Varying a nanobody against a NIPSNAP domain-containing protein

The target is a NIPSNAP domain-containing protein, with the sequence: MIYEWRIYEAYPGRLDALNERFAKITLKYFEKHGIKVVGFWTAIIGTSNVLYYMVAFEDLAHRERAWNAFAADQGWVKARKETEEKAGGPLTERIVNMIFKPTDYSPMK

The starting nanobody, numbered sequentially along its chain, is: EVQLVESGGGVVQPGRSLRLSCAASGFTLREYAMHWVRQAPGKGLEWIGNIMDFSYTDYNPSLKSLVTISRDDSTNTLYLQMNSLRAEDTAIYYCARLRGGGEEYLRRGRSWGKGTLVTVSS

Folding the sequences together gives this model.
């Protein structure tokens, strides 16, 4: 398994809308497209107004197919646009990602 | 240091197409919501659209059929393709990192280029 860490820096005042979209909409489309969710976090200590999450893939080829299918899903595209129109613009200002290979001693492989 | 440099502007005949480029340095372009904005002579700023994440794009509804935003992550470059240009498309075109949508945020952008002038004239 490979793991992708994603960091979503929300626009000011838009973290709640971002969390709501993930909870009510995005997770259904992750499941539809074989994107395995590890978890979602916000900082207790650290940078505010940021959503952190991790997903898992079999390999980079699986990752490419899954994200491409998700990004092209017209149901998701429409839902995303509607949430951003309601909020008055994009929810997320910056997205950073990193892709990890587990070490041999990692409990999660 | 963050820098944005637009290019590809010039004089073009009505009905023609033009592609503008925006070279970014000092940051990774694919990490940010990136916007195109224009200002016609004597007018306010007009938001054209943005691109972010997996190349998701959103456009000003009045321009949606005329423009396409894309980017090349390997060269850290943002593009604006404009088609069927009209005299009213004469403007200075900017690429920018903005604090959000809406007209008031256009004046408070986090980083702006110097712009590239497009003149549509027969």
């Amino acid at each position: 398994m490979i793991y992708e860490w994603r960091i979503y820096e929300a626009y000011p005042g838009r973290l709640d809308a971002l969390n709501e979209r993930f909870a009510k909409i995005t997770l259904k489309y992750f499941e539809k497209h074989g994107i395995k969710v590890v978890g979602f976090w916000t900082a207790i200590i650290g940078t505010s107004n940021v959503l952190y999450y991790m997903v898992a893939f079999e390999d980079l080829a699986h990752r490419e197919r899954a994200w491409n299918a998700f990004a092209a899903d017209q149901g998701w595209v429409k839902a995303r646009k509607e949430t951003e129109e309601k909020a008055g613009g994009p929810l997320t200002e910056r997205i950073v990602n990193m892709i990890f290979k587990p070490t041999d001693y990692s409990p999660m492989k | 240091e963050v820098q944005l440099v637009e290019s590809g502007g010039g004089v073009v005949q009505p009905g023609r197409s033009l592609r503008l480029s925006c070279a970014a340095s000092g940051f990774t372009l694919r990490e940010y919501a990136m916007h195109w904005v224009r200002q016609a002579p004597g007018k306010g700023l007009e938001w054209i659209g943005n691109i972010m994440d997996f190349s998701y794009t959103d456009y000003n509804p009045s321009l949606k059929s005329l423009v396409t935003i894309s980017r090349d992550d390997s060269t850290n470059t943002l593009y604006l393709q404009m088609n069927s240009l009209r005299a009213e498309d004469t403007a200075i075109y900017y690429c920018a990192r903005l604090r959000g949508g809406g007209e008031e945020y256009l004046r408070r952008g986090r980083s702006w280029g110097k712009g590239t002038l497009v003149t549509v004239s027969s």

All structures and binding effects here are computed, not measured.

Q: Do Phe54Glu and Arg99Met together cost us anything in binding to the target?

A: Yes, predicted binding falls sharply. In the starting binder, Phe54 in CDR2 rests against the target's Arg6, Trp67 and Ala71, while Arg99 in CDR3 grazes target Tyr11 and Pro12. The variant cannot be placed reliably, and either substitution could be responsible. The starting design remains the parent, the best so far, on which the next step builds.

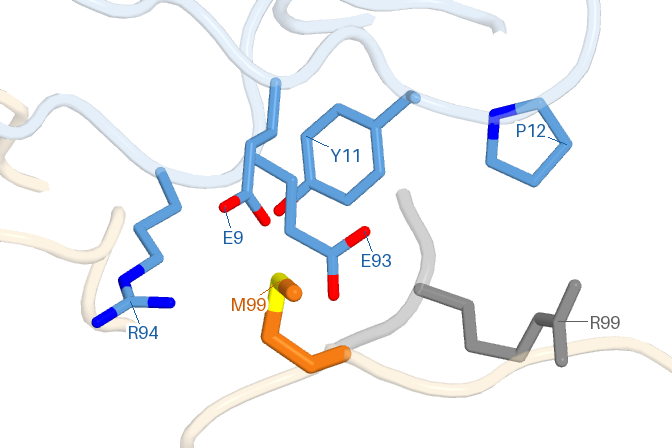
Arg99Met overlaid on the parent's pose near target Tyr11 and Pro12, with the old side chain gray, the new one orange and target residues blue. Dashes in these pictures mark polar contacts in a single prediction; a bond that most other predictions lack is treated as absent in the text.

Q: Does Arg110Asn weaken the interaction between the binder and the target?

A: Yes, the modelled interaction weakens. Arg110 in CDR3 lies against target Glu93 and forms a salt bridge with it. The variant's pose is uncertain, but a short, neutral asparagine cannot supply that charge pairing. Arginine stays.

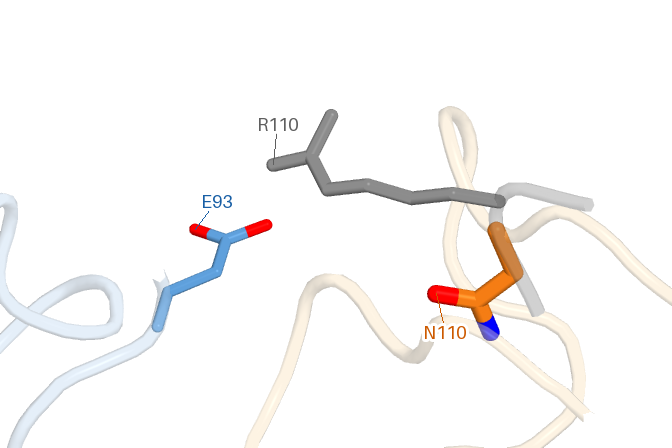
Arg110Asn beside target Glu93.

Q: True or false: Asp53Glu strengthens binding to the target.

A: True, predicted binding improves. Either acid at this CDR2 position pairs with target Arg6 and touches Ile95, so the differences lie nearby. Binder Phe54 trades target Arg6 for Phe70. Binder Tyr56 gives up packing against target Trp76 but gains contact with Val77 and a hydrogen bond to the Ala71 backbone. The extra methylene may let the loop settle better while keeping its salt bridge. This variant becomes the parent.

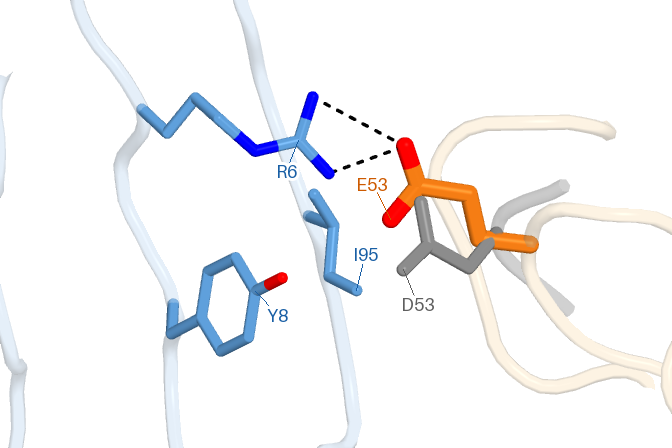
Asp53Glu with target Arg6, Tyr8 and Ile95.

Q: Would Phe54Ile with Leu98Asp be considered an affinity-maturing change?

A: No, predicted affinity erodes badly, and neither is kept. The binder loses the ring that meets target Trp67, Phe70 and Ala71, and gains a charge in CDR3 where Leu98 brushes target Tyr11 and Glu93. No dependable pose emerges, and this step cannot separate the two effects.

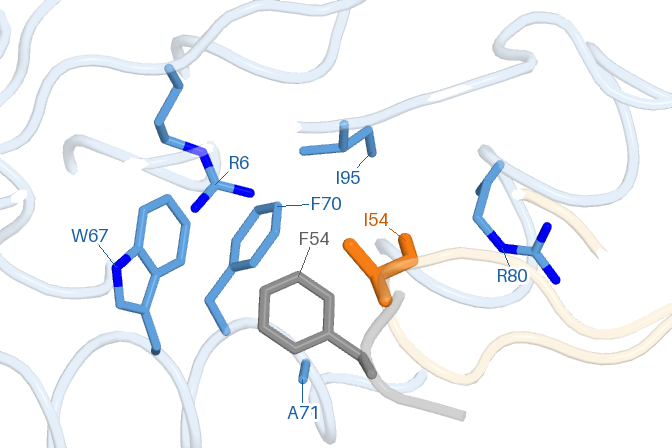
Phe54Ile overlaid on the parent's pose near target Trp67, Phe70 and Ala71.

Q: Do Glu53Asp and Asp58Ser cost us any binding?

A: Yes, binding is predicted to drop, so the parent stands. Returning to Asp53 keeps the salt bridge to target Arg6, but binder Tyr56 loses its new contacts with target Val77 and the Ala71 backbone. Also in CDR2, Ser58 hydrogen bonds to target Glu84, removing a like-charge pairing but sacrificing a salt bridge to Arg80. The reversal at 53 probably explains at least part of the loss.

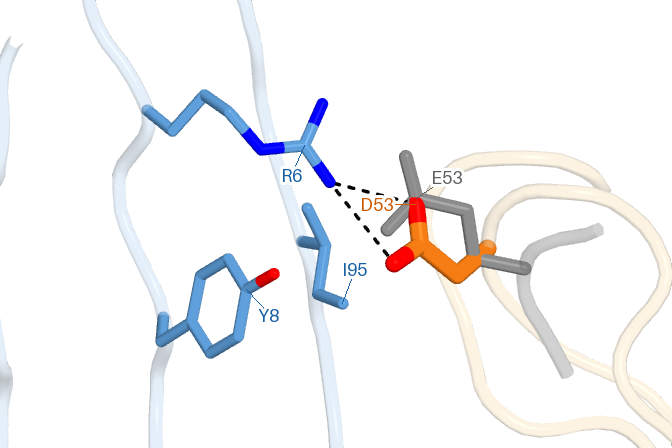
Glu53Asp with target Arg6, Tyr8 and Ile95.

Q: Does His35Leu weaken the interaction?

A: Yes, the computed interaction is far weaker, with no trustworthy pose. His35 in CDR1 hydrogen bonds to target Tyr11, which a leucine side chain cannot do. Histidine stays.

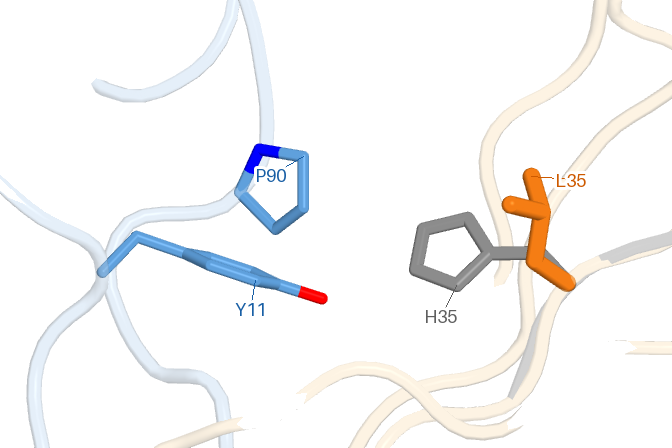
His35Leu overlaid on the parent's pose near target Tyr11 and Pro90.

Q: True or false: Gly101Asp strengthens binding.

A: False; predicted binding is essentially unchanged. Gly101 in CDR3 only skims target Arg14, Gly88 and Pro90. Aspartate adds a salt bridge to Arg14, but the cost of stripping water from the charges may cancel the benefit. The parent keeps glycine.

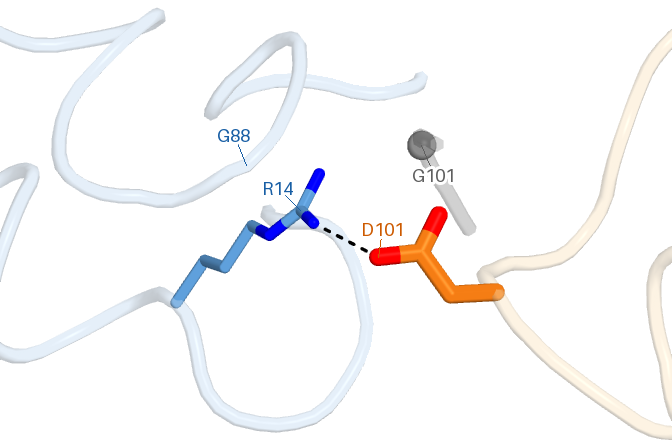
Gly101Asp near target Arg14 and Gly88, with the parent overlaid on the new pose.

Q: Would Arg99Glu count as affinity maturation?

A: No, expected affinity drops steeply, and the substitution is discarded. Binder Arg99 makes only light contact with target Tyr11 and Pro12. An acid might be repelled by target Glu93 nearby, but without a reliable pose that is speculation.

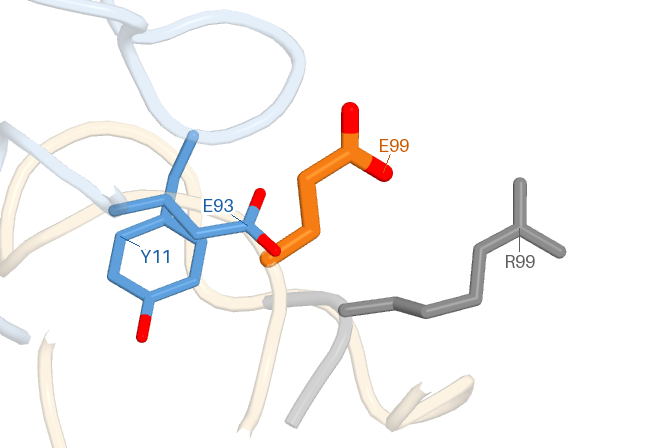
Arg99Glu overlaid on the parent's pose near target Tyr11 and Glu93.

Q: Does Arg99Thr cost us anything?

A: Yes, much of the predicted binding is lost, and the pose is again uncertain. Threonine is neutral, so repulsion cannot be the whole story at binder position 99. Arginine stays, though its slight target contacts do not explain its importance.

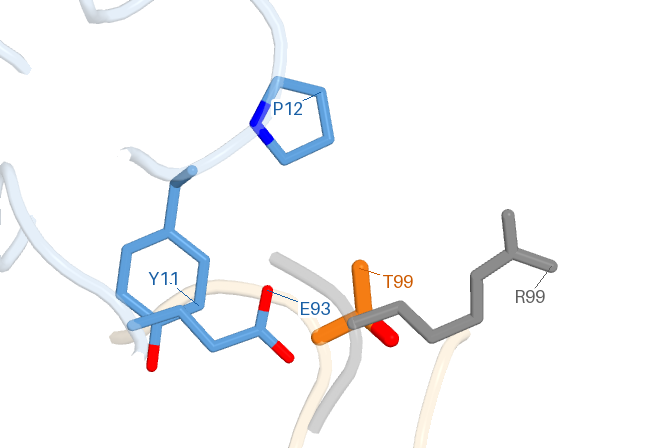
Arg99Thr with target Tyr11, Pro12 and Glu93.

Q: Does Phe54Val loosen the binder's hold on the target?

A: Yes, the modelled interaction weakens greatly, leaving no clear placement. Valine is hydrophobic, but probably too small to cover target Trp67, Phe70 and Ala71 as the phenyl ring does. Phenylalanine stays.

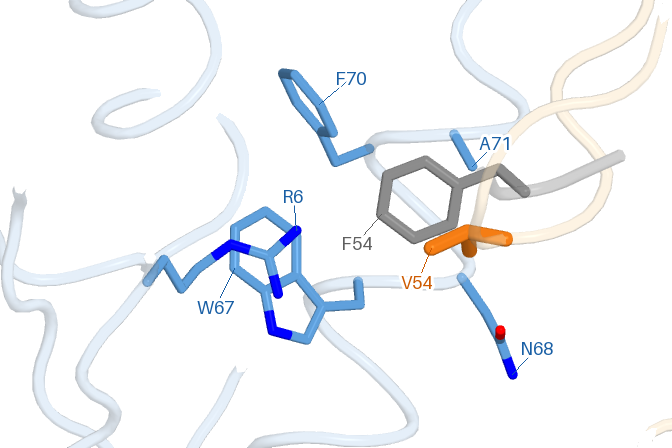
Phe54Val with target Trp67, Phe70 and Ala71.

Q: True or false: Glu53Tyr strengthens binding.

A: False; predicted binding gets weaker. Tyrosine still lies against target Ile95 but loses the salt bridge to Arg6, while binder Met52 exchanges contact with target Ile95 for Pro90. The charge seems to matter more than added bulk, and glutamate stays.

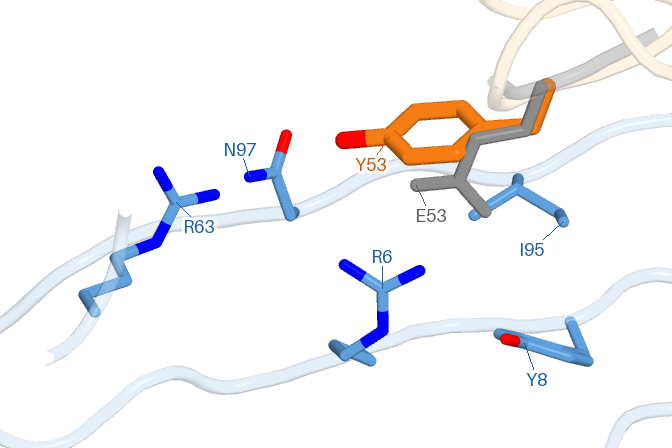
Glu53Tyr with target Arg6, Tyr8 and Ile95.

Q: Would His35Val be an affinity-maturing change?

A: No, computed affinity erodes severely, and the parent stands. Like leucine, valine cannot hydrogen bond to target Tyr11 and yields no convincing pose. Together, the two results suggest that binder position 35 needs histidine's polarity or shape.

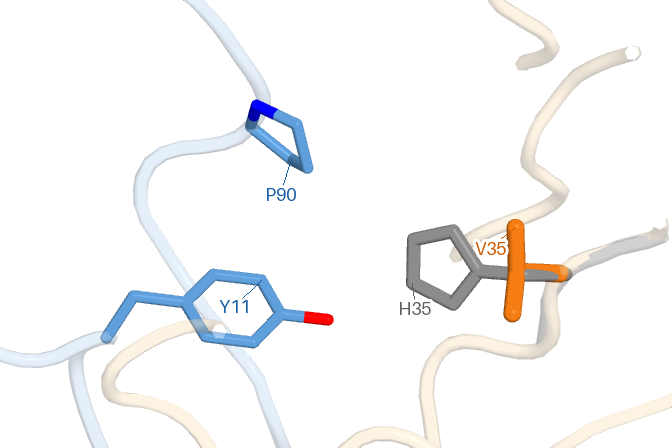
His35Val overlaid on the parent's pose near target Tyr11 and Pro90.

Q: Does Leu98Asp on its own cost us binding?

A: Yes, the predicted loss is large, with no settled pose. Binder Leu98 hardly reaches target Tyr11 and Glu93, so lost contacts explain little. Aspartate may repel that glutamate or disturb the base of CDR3. Leucine stays.

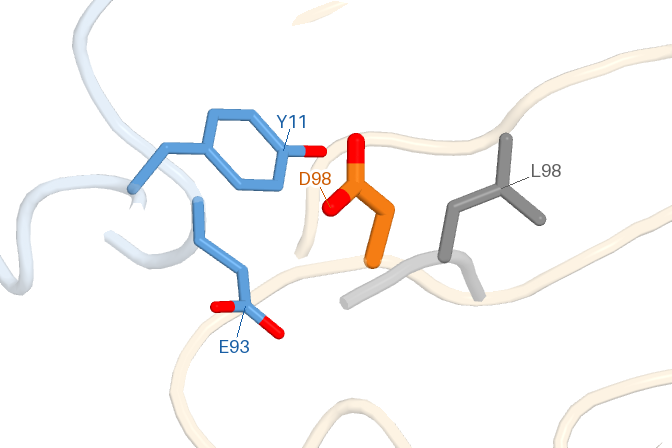
Leu98Asp overlaid on the parent's pose near target Tyr11 and Glu93.

Q: Do Tyr32Gln and Arg99Leu weaken the interaction?

A: Yes, it is predicted to be much weaker, and both are dropped. Tyr32 in CDR1 leans on target Arg94 and hydrogen bonds to it; the variant's contacts are too uncertain to read. Other replacements of binder Arg99 do heavy damage alone, so this step says little about glutamine.

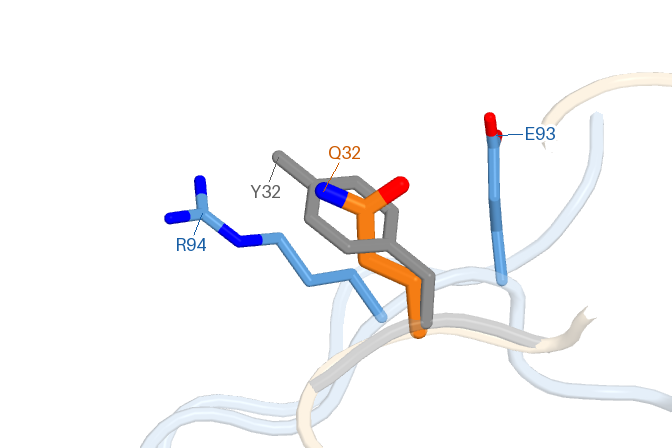
Tyr32Gln overlaid on the parent's pose near target Glu93 and Arg94.

Q: True or false: Phe54Ser strengthens binding.

A: False; modelled binding is far weaker, and no credible pose remains. Small, polar serine offers little to the hydrophobic patch of target Trp67, Phe70 and Ala71. As with valine, the missing ring is the likely cause, and the parent is unchanged.

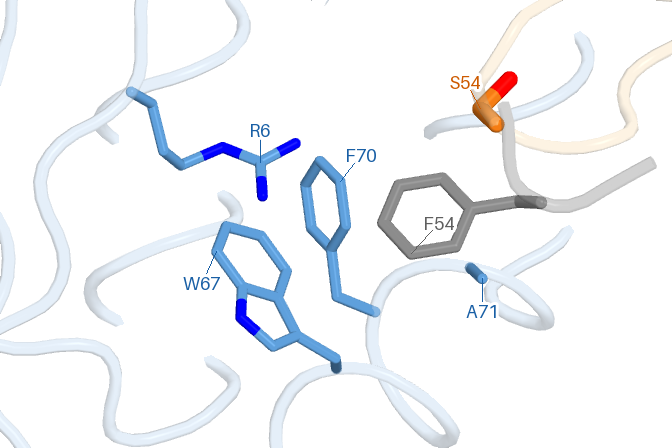
Phe54Ser with target Arg6, Trp67, Phe70 and Ala71.

Q: Would Gly101Ile be considered affinity-maturing?

A: Yes, predicted affinity rises. Where glycine makes only glancing contact, isoleucine nestles against target Tyr11, Arg14, Gly89 and Pro90. Since aspartate's salt bridge brings no clear gain here, these target loops appear to reward nonpolar packing more than charge pairing. Ile101 joins Glu53 in the new parent.

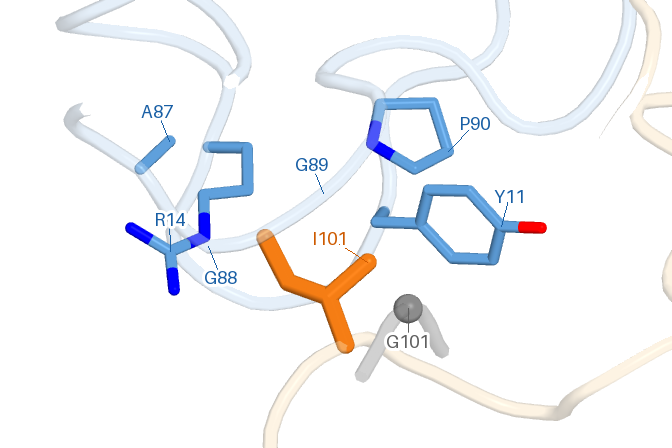
Gly101Ile with target Tyr11, Arg14, Gly89 and Pro90.

Q: Do Met52Trp and Asp58His cost us anything in binding?

A: Yes, a great deal of predicted binding is lost. In CDR2, Met52 touches target Thr92 and Ile95, whereas tryptophan touches Arg80 and Ile95. Binder His58 replaces a like-charge approach to target Glu84 with a hydrogen bond, and binder Tyr56 loses contact with target Val77. The bulky tryptophan may displace the loop, but neither substitution is tested alone. Both are dropped.

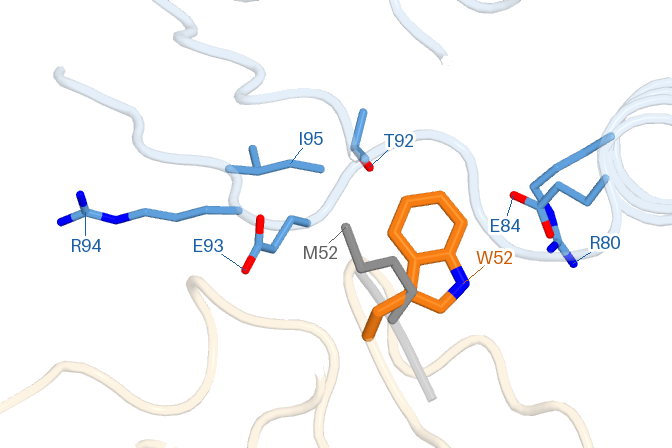
Met52Trp with target Arg80, Thr92 and Ile95.

Q: Do Tyr32Trp and Asp58Tyr weaken the interaction?

A: No, the modelled interaction tightens. Binder Trp32 gives up the hydrogen bond to target Arg94 but lies across both Glu93 and Arg94. In this parent, Asp58 sits near the like charge of target Glu84 and no longer bridges to Arg80. Tyrosine removes that charge and settles against target Glu85, Gly88 and Gly89. Binder Met52 also gains contact with target Arg94. The credit cannot be divided, and both substitutions enter the parent.

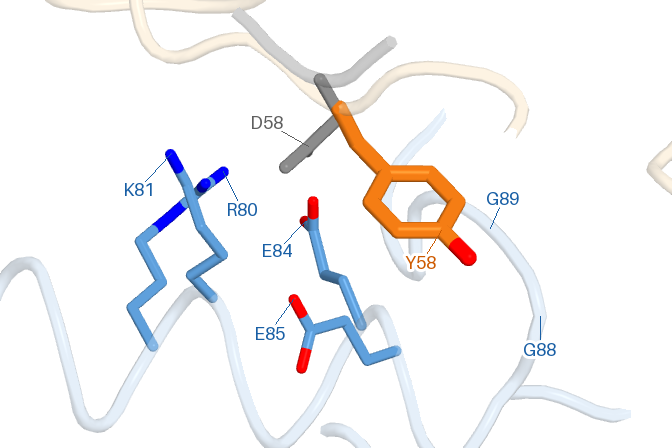
Asp58Tyr with target Glu84, Glu85, Gly88 and Gly89.

Q: True or false: Tyr56His with Tyr58Pro strengthens binding.

A: False; binding is expected to weaken, and neither is kept. Tyr56 in CDR2 contacts target Ala71, Val77 and Arg80, with hydrogen bonds to Trp76 and the Ala71 backbone. Histidine instead touches and hydrogen bonds to target Arg80 and Glu84. Binder Pro58 loses tyrosine's packing and only just reaches target Glu84. Farther away, binder Asn50 loses target Pro90, and binder Ile101 loses target Tyr11 and Arg14, suggesting that the pair shifts the wider interface.

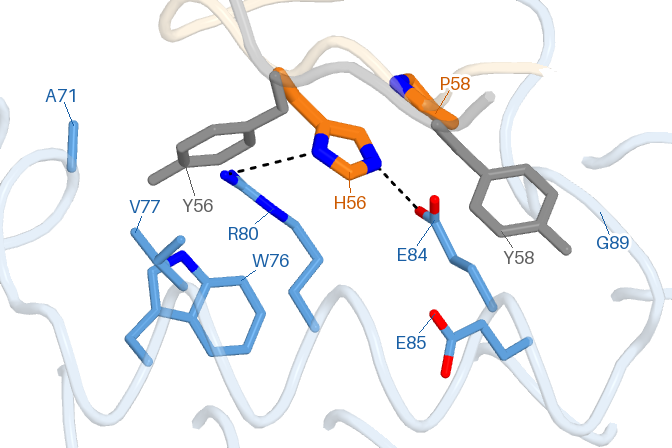
Tyr56His and Tyr58Pro with target Ala71, Trp76, Arg80 and Glu84.

The best design overall carries Tyr32Trp, Asp53Glu, Asp58Tyr and Gly101Ile. It has a confidently modelled interface and is predicted to bind far better than the start. Its sequence is: EVQLVESGGGVVQPGRSLRLSCAASGFTLREWAMHWVRQAPGKGLEWIGNIMEFSYTYYNPSLKSLVTISRDDSTNTLYLQMNSLRAEDTAIYYCARLRGIGEEYLRRGRSWGKGTLVTVSS

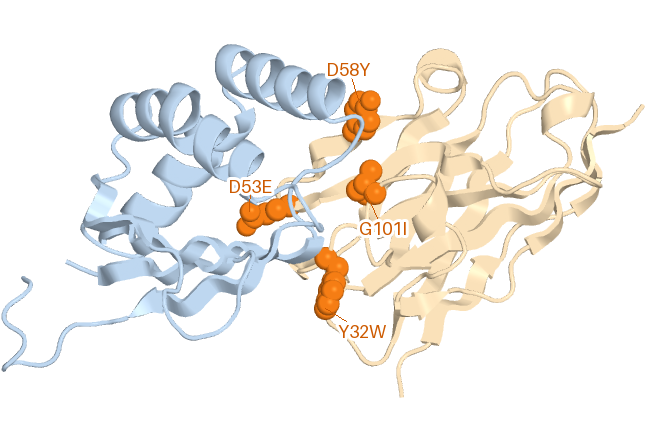
The final complex, with the target pale blue, the binder pale orange and side chains that differ from the start as orange spheres.

The predictions favor a binder that pairs with the target's strand from Glu93 to Ile95. Binder Glu31 and Ala33 supply backbone hydrogen bonds there, and salt bridges join binder Glu31 to target Arg94 and binder Arg110 to target Glu93. In CDR2, they favor glutamate at 53 to meet target Arg6, and phenylalanine at 54 against the helix bearing target Trp67 and Ala71. Near target Tyr11, they favor a hydrogen-bonding histidine at binder position 35 and a nonpolar isoleucine at 101. The binder's Trp32, Met52, Tyr56 and Tyr58 provide further packing, though the evidence for each comes only from paired substitutions.

The predictions disfavor shrinking the binder's ring at 54, making 35 aliphatic, or removing the charges at 53 and 110. They also warn against an acid at 98 and every tested replacement of Arg99, so a binder residue that hardly meets the target is not necessarily free to change.